Shaping a helical minibinder against a Streptomyces CdiI immunity protein

The starting design was a 71-residue minibinder of three helices, set against a CdiI immunity protein domain-containing protein from Streptomyces. Its second helix lay across a largely helical face of the target, with the following loop and third helix alongside. Every structure here was predicted, and the binding outcomes come from scoring those predicted interfaces rather than from measurement.

Target sequence: MTAMAVSPATRQLCDAMFPDDEAASVLALLDLYTGAECERVHQAVIRLSGGRLGRLRIWLDEAKRNPETVLWFGESPSDVSQDTHTFGVEFINGFLDRHLDTPAEPTGE

Starting binder sequence: SEEQREVREILRALRRQVDRDERRARTRRAEEYVEQGRQVLDFLERLPELMTAEDARELVAGYRELRERAR

This is the structural model for those sequences.
């Protein structure tokens, strides 16, 4: 039996960020992650997703492999400059957006 | 493919640059941009066949910009 891992605060964030017709799917995906730092990872993944389900899936997969990476990108450590932290997140998300929205090899060389 | 080979070569060269910068990092700001580059490369190595050569060149340019801003 898998424990229900999604906190009330995380459910509220999910409902606020995703369309109603996606929110249940997001909660189901988050519930599949019950590993280290569960609530922190859930919230970091929602933040990184920016409300996009495709991004959420990829960040959750990374959390299963390396939750520390997701926390590093998704939280704002007080000892890291905002410009430096933002670069990695924006590059990865821009890459994901192009990959997820584009048919396979849309600009094949 | 030839493009995939070019992407891998660009990422490999960037990783060597990040490794050199990590060895030489002496300030918190240097450690920050080095760690940013390392984390992004580690993430994207899962997906190299989906990256274009333009994506890879853009990553290199972004890392170099971070490095310049940290000076």
């Amino acid at each position: 039996m898998t424990a229900m891992a999604v906190s009330p605060a995380t459910r509220q964030l999910c409902d606020a960020m995703f369309p109603d017709d996606e929110a249940a799917s997001v909660l189901a995906l988050l519930d599949l992650y019950t590993g280290a730092e569960c609530e922190r990872v859930h919230q970091a993944v929602i933040r990184l997703s920016g409300g996009r389900l495709g991004r959420l899936r990829i960040w959750l997969d990374e959390a299963k492999r390396n939750p520390e990476t997701v926390l590093w990108f998704g939280e704002s450590p007080s000892d890291v400059s905002q410009d430096t932290h933002t670069f990695g997140v924006e590059f990865i998300n821009g890459f994901l957006d192009r990959h997820l929205d584009t048919p396979a090899e849309p600009t094949g060389e | 493919s030839e493009e995939q080979r070019e992407v891998r070569e660009i990422l490999r060269a960037l990783r060597r640059q990040v490794d050199r910068d990590e060895r030489r990092a002496r300030t918190r700001r240097a450690e920050e941009y080095v760690e940013q580059g390392r984390q992004v490369l580690d993430f994207l190595e899962r997906l190299p066949e989906l990256m274009t050569a333009e994506d890879a060149r853009e990553l290199v340019a972004g890392y170099r910009e971070l490095r310049e801003r940290a000076r």

On the binder's second helix, E35, Q36 and Q39 gathered around the target's W72, while V40, F43 and L44 covered a hydrophobic stretch that included the target's W59, F73, F91, I92 and F95. The binder's loop residues L47, L50 and M51 also met F95, and its third helix rested on the target's F87 and F91. Each round made substitutions in the working design, meaning the best binder so far, and was judged against it.

Round 1 combined Q36->S with F43->K, and the variant was predicted to bind far more weakly. Q36 had lain against the target's W72 and hydrogen-bonded to the backbone of T84 and G88, while F43 had nestled among the target's I58, W59, E62 and I92. The variant could not be placed with confidence. Serine is probably too short for that backbone, and lysine brings charge to a mostly nonpolar site, but either could have been responsible.

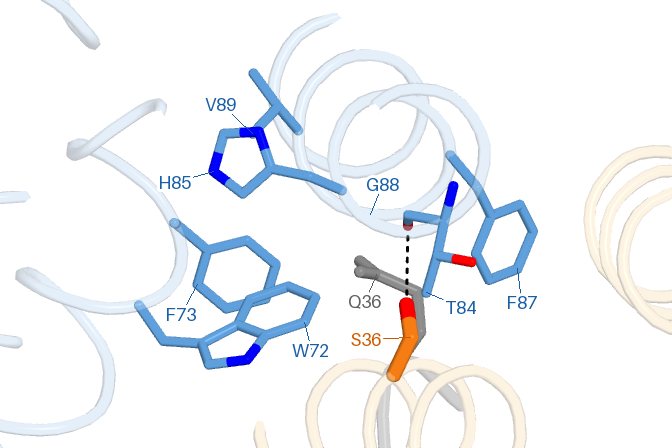
Q36->S near the target's W72, T84 and G88, with the old side chain gray, the new one orange and target residues blue. Only one of the repeated predictions is pictured each time, with dashes for its possible hydrogen bonds; the text counts only contacts that most of the models share.

Round 2 tried E32->K and E58->F, which seemed in the models to bind less strongly than the working design. E32 had touched the target's V80 and hydrogen-bonded to S81, whereas lysine found no lasting partner. The new phenylalanine on the third helix settled against the target's F91, but Q36 lost its bond to G88 and F43 left the target's I58. The added packing apparently did not cover the losses.

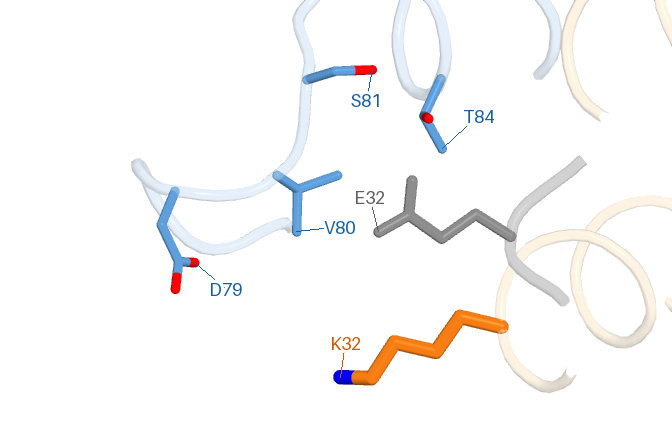
E32->K beside the target's D79, V80, S81 and T84.

In round 3, L50->Y left predicted binding essentially unchanged. Tyrosine lay against the target's F95 and H99 just as leucine had, so the larger ring found nothing new at this loop position.

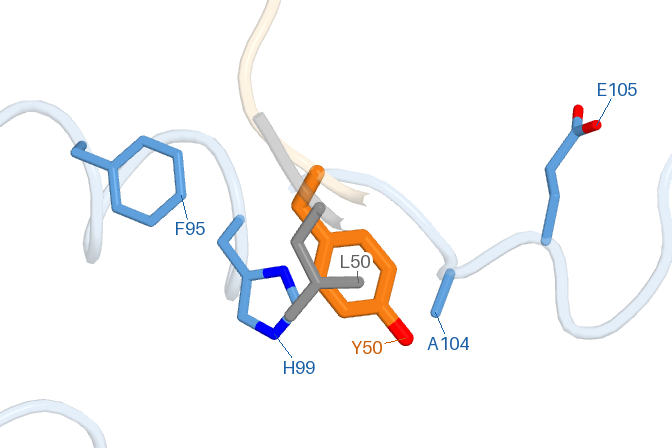
L50->Y with the target's F95 and H99.

Round 4 paired D55->W with L59->I, a severe downgrade to predicted binding. Both sit on the third helix, where D55 had formed a salt bridge with the target's R98 and L59 had rested on F87 and F91. No reliable binding arrangement emerged. Tryptophan cannot keep the charge pair, and isoleucine branches closer to the backbone than leucine, so both were plausible causes.

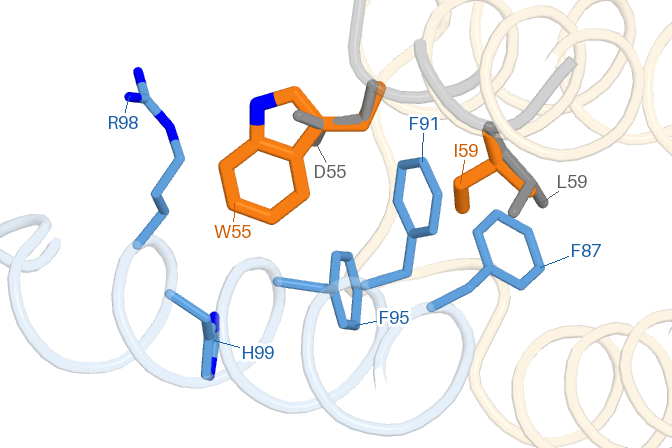
D55->W and L59->I near the target's F87, F91 and R98.

Round 5 brought Y33->F and L44->Q, and this variant was computed to bind more weakly. Position 33 only grazed the target's T84 with either ring. L44 had covered the target's F91 and F95, and glutamine held neither, making it the likelier culprit. V40 picked up F91, but the Q36 bond to G88 and the F43 contact with the target's I58 disappeared.

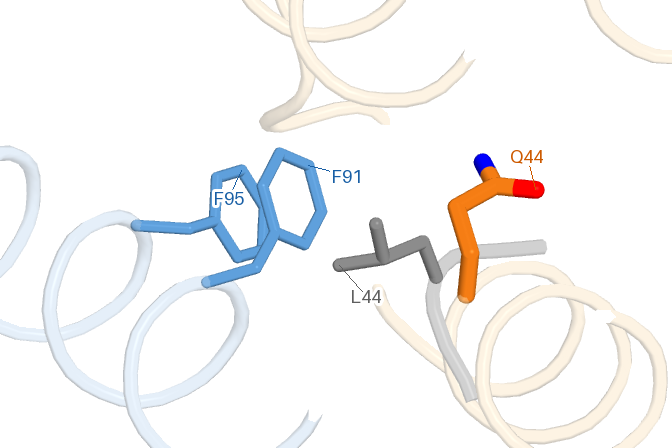
L44->Q next to the target's F91 and F95.

With V40->F and L50->V in round 6, the binder appeared to hold the target less strongly in the prediction. Valine at 50 kept the same partners. Phenylalanine at 40 added the target's F87 and F91 to F73, G88 and I92, and Q36 and F43 made new contacts too. However, Q36 lost its bond to G88 and the binder's L59 came off F87, suggesting that the ring crowded its neighbours.

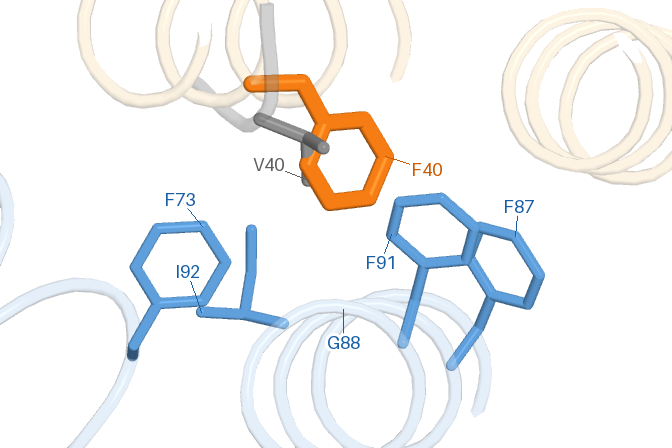
V40->F among the target's F73, F87, G88, F91 and I92.

In round 7, R28->K and Y63->F made no real difference to modelled binding. Lysine formed a salt bridge with the target's D79, and phenylalanine lay against F87, both previously glancing contacts. Meanwhile Q36 traded its bond to G88 for one to W72, and V40 and F43 each lost some packing. Gains at the edge may have offset losses in the middle.

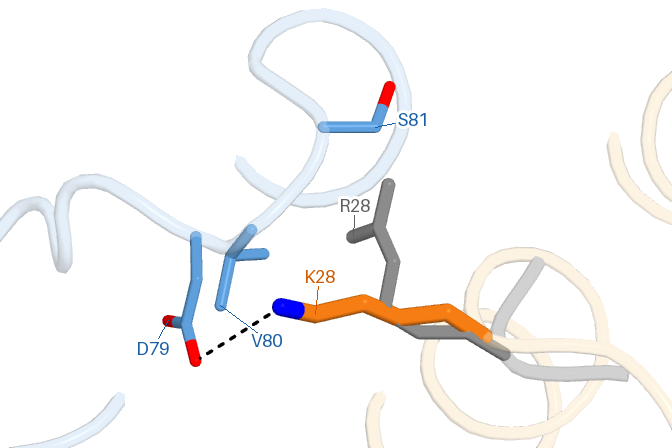
R28->K near the target's D79, V80 and S81.

Round 8 introduced Q39->Y and L47->Y, an upgrade to predicted binding, and both were carried forward. Q39 had hydrogen-bonded to the target's T69 and touched W72 and F73. Tyrosine kept the aromatic partners, spread over E68 and T69, and hydrogen-bonded to E68. In the loop, Y47 stayed on the target's F95. E35 also gained a bond to W72, and F43 reached the target's L96. Broader coverage may explain the gain, though neither substitution was tested alone.

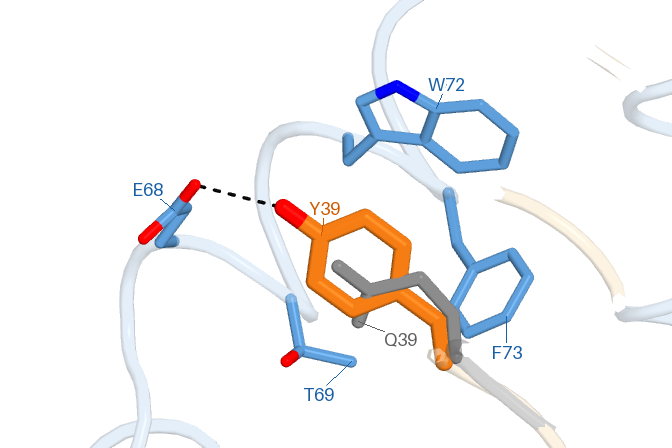
Q39->Y with the target's E68, T69, W72 and F73.

Round 9 tested E32->F with L44->R, and the variant was expected to bind much more weakly than the new working design. E32 had been touching the target's V80 and T84, and L44 its F91 and F95, but now no dependable pose was found. A charge on that aromatic patch would fit the earlier trouble with glutamine at 44, although this pair could not settle the blame.

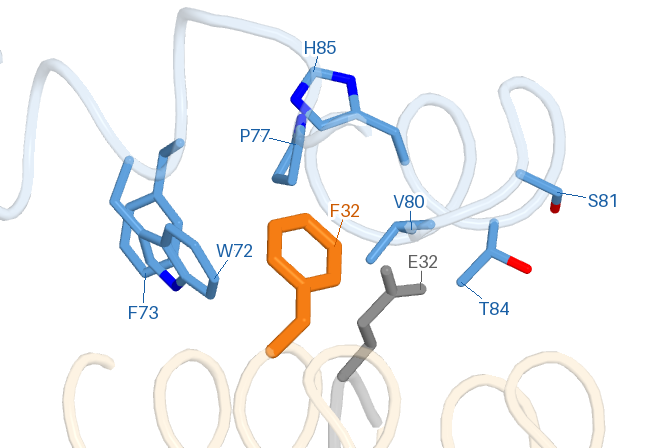
E32->F near the target's W72, V80, T84 and H85.

In round 10, D19->E and E32->Y gave a variant that seemed, by computation, to bind more strongly, and it became the working design. Position 19, on the first helix, had no steady contact before or after. Tyrosine at 32 kept the target's V80 and T84, extended to W72, P77 and H85, and hydrogen-bonded to H85. A ring filling space that glutamate had left open is the natural reading.

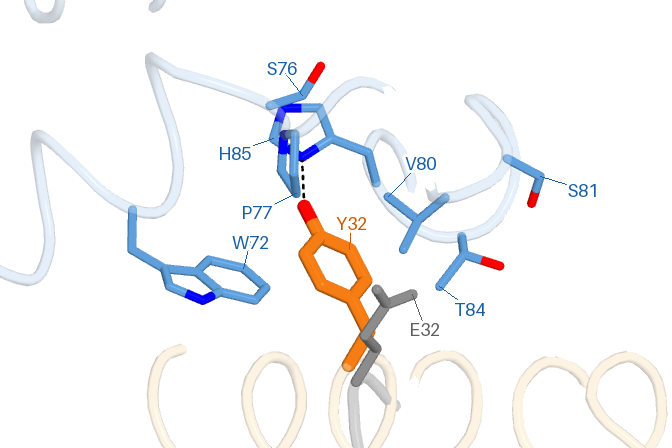
E32->Y among the target's W72, P77, V80, T84 and H85.

In round 11, Y39->R strengthened predicted binding and was kept. Arginine gave up the target's E68, stayed against T69, W72 and F73, and restored the hydrogen bond to T69. Elsewhere R28 came onto the target's D79, while E35 lost its bond to W72. Arginine may suit the site because its long chain and flat, charged tip can lie along aromatic rings while still donating hydrogen bonds.

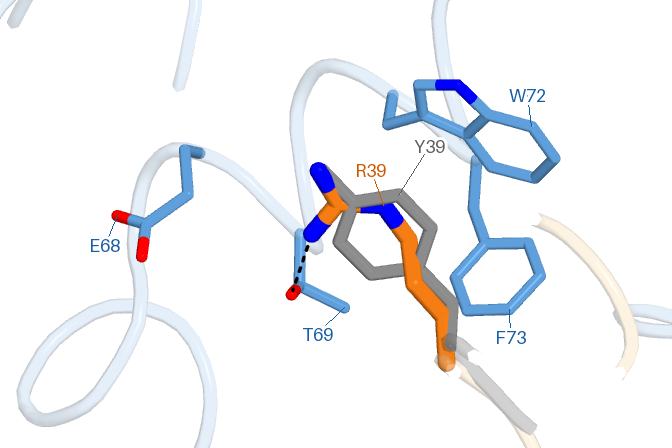
Y39->R beside the target's E68, T69, W72 and F73.

Round 12 made the single substitution F43->N, a large downgrade to computed binding. Phenylalanine had been surrounded by the target's W59, E62, I92 and L96. Asparagine hydrogen-bonded to E62 and still touched I92, but abandoned W59 and L96, and a new contact between the binder's D55 and the target's F95 was little compensation. A polar bond apparently could not replace the buried ring.

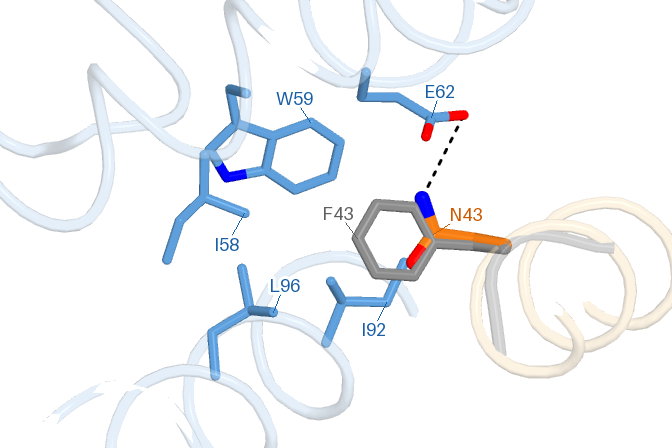
F43->N among the target's W59, E62, I92 and L96.

Round 13 combined R39->K with R46->W, and the variant and the working design were predicted to bind about equally. Lysine kept the packing on the target's T69, W72 and F73 without the hydrogen bond. Tryptophan stayed against the target's R65 and removed a close pairing of positive charges. Y47 and M51 gained some packing while Q36 lost some. Either both substitutions were tolerated or their effects cancelled.

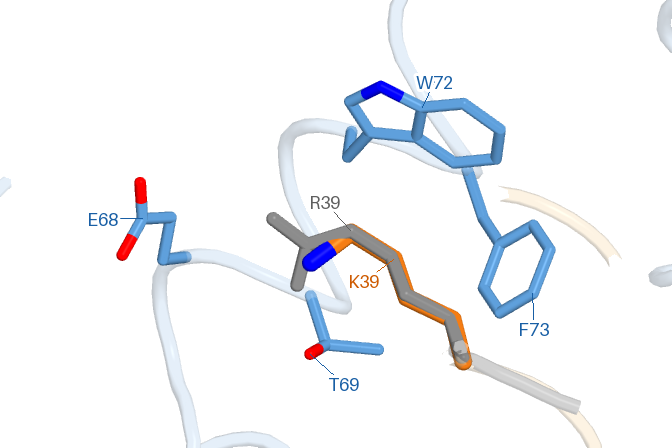
R39->K with the target's T69, W72 and F73.

In round 14, R39->L and D55->Y appeared in the models to bind far less strongly. Leucine retained the target's W72 and F73 but lost T69 altogether. Tyrosine lay against the target's F95 and R98, at the cost of the salt bridge to R98 and a hydrogen bond to H99. Replacing D55 with an aromatic had again accompanied a large drop, though again alongside another substitution.

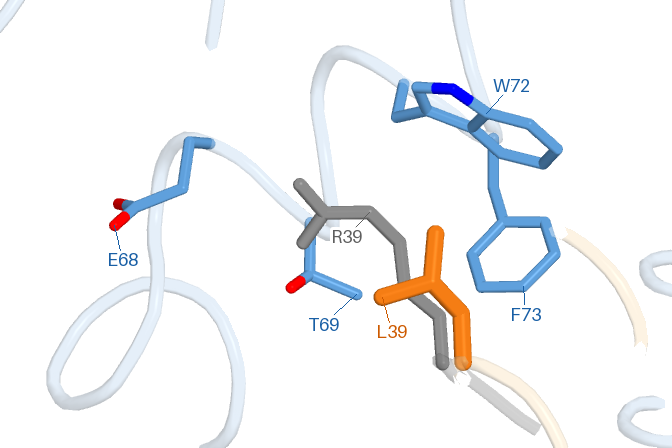
R39->L near the target's T69, W72 and F73.

In round 15, Y47->N with L66->I weakened modelled binding. Y47 had covered the target's F95 and L100, whereas asparagine scarcely reached F95. On the third helix, isoleucine kept the target's F87 but let go of T84. The binder's R69 gained a salt bridge to the target's D83, which seemingly did not repay the lost packing.

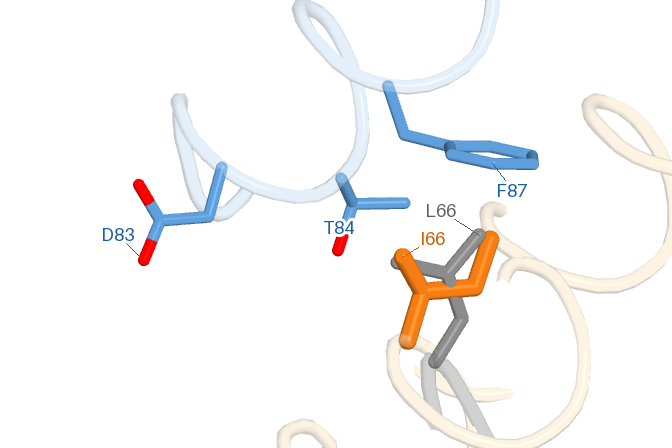
L66->I beside the target's D83, T84 and F87.

Round 16 tried F43->M and L66->W, a downgrade to expected binding. Methionine held the target's W59, E62 and I92 but missed L96. Tryptophan made no stable contact where leucine had touched the target's T84 and F87, and the binder's L59 also left F87, although D55 gained F95. Both sites lost packing, so the cost could not be assigned to one.

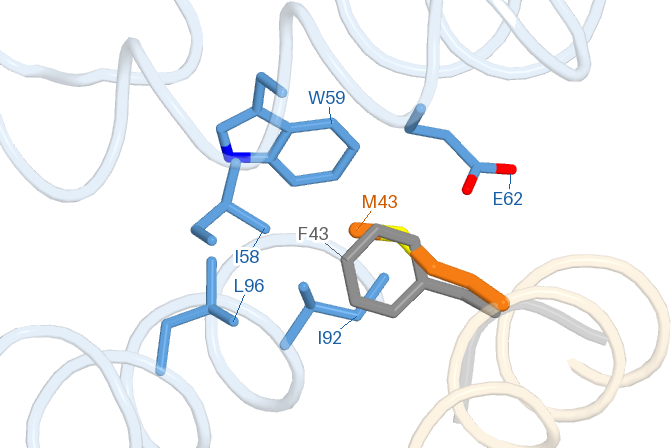
F43->M among the target's W59, E62, I92 and L96.

Round 17 made Y32->F, and the two designs were computed to bind about the same. Phenylalanine kept the target's W72, V80, T84 and H85, losing P77 and the hydrogen bond to H85. The ring therefore seemed to matter more than its hydroxyl, which also pointed to L44->R as the main problem in round 9.

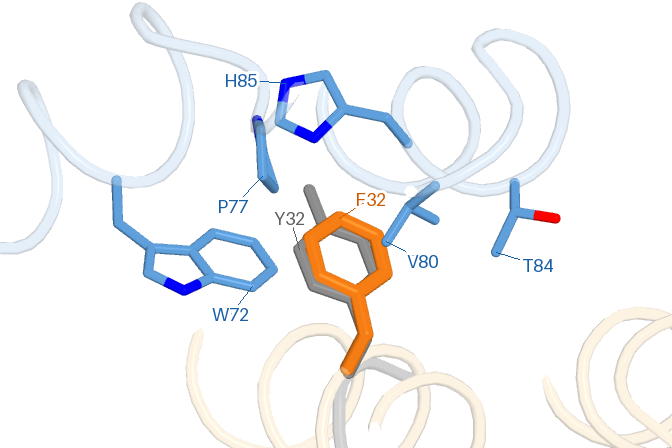
Y32->F with the target's W72, P77, V80, T84 and H85.

In round 18, R46->Q and L50->S seemed to bind about as strongly as the working design in the prediction. Glutamine relieved the like-charge pairing and hydrogen-bonded to the target's E62 and R65. Serine touched the target's F95 in place of H99 and L100, and the binder's R69 paired with the target's D83. The new polar contacts brought no net gain, perhaps because water competes well at the rim.

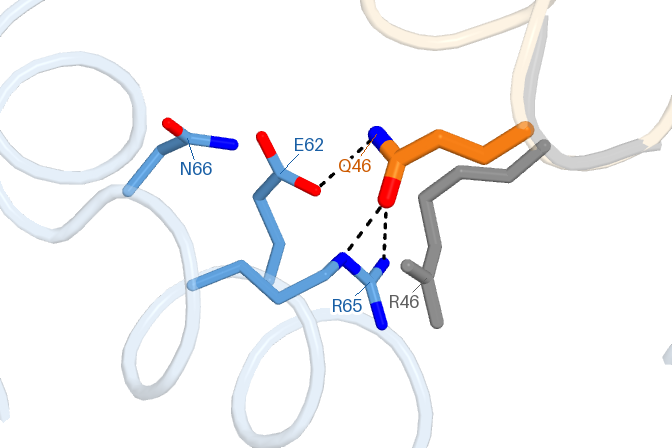
R46->Q near the target's E62, R65 and N66.

In round 19, R46->Q with R69->K left predicted binding much as it was. This time glutamine simply lay against the target's R65 without hydrogen bonds, and lysine, like the arginine before it, only brushed the target's D83. The apparent repulsion at 46 had probably cost little.

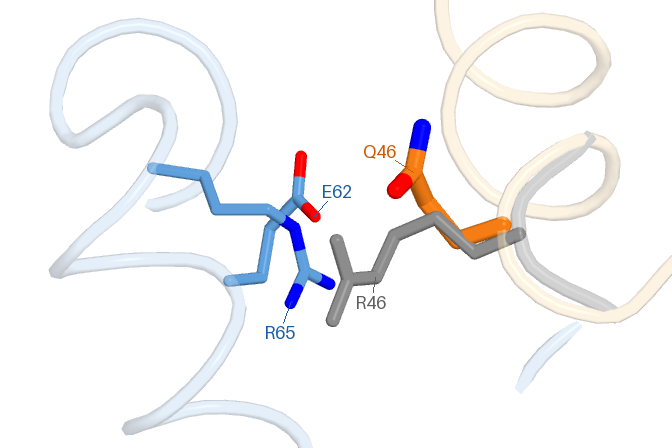
R46->Q beside the target's E62 and R65.

The best design overall was the one from round 11, carrying D19->E, E32->Y, Q39->R and L47->Y. It had a confidently modelled interface and was predicted to bind far more strongly than the start.

Final binder sequence: SEEQREVREILRALRRQVERDERRARTRRAEYYVEQGRRVLDFLERYPELMTAEDARELVAGYRELRERAR

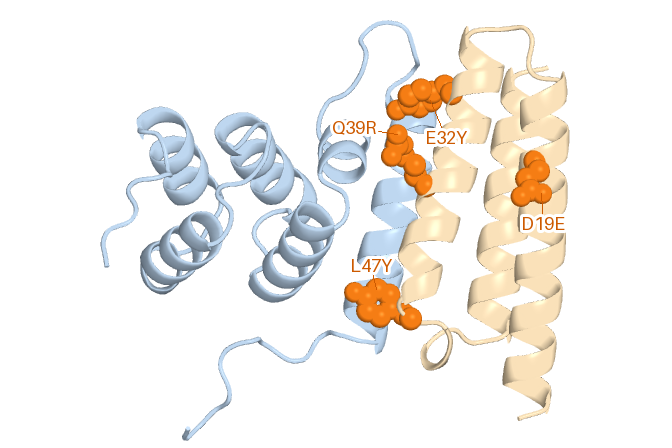
The final complex, with the target pale blue, the binder pale orange and the side chains that differ from the start shown as orange spheres.

For this target, the predictions favor a hydrophobic core: phenylalanine at binder position 43 against the target's W59, I92 and L96, leucine at 44 on F91 and F95, and a compact valine at 40. Around the target's W72, they favor an aromatic ring at binder position 32 and a long, polar-tipped side chain at 39, with arginine preferred to tyrosine and lysine apparently tolerated.

On the evidence of paired substitutions, they also favor keeping the binder's Q36 for the target backbone around T84 and G88, D55 for the target's R98, Y47 over F95, and L59 and L66 on F87. Binder positions 46 and 50 looked permissive. The things to avoid are polar or charged residues at 43 and 44, most clearly asparagine at 43, and probably bulky aromatics at 40, 55 and 66.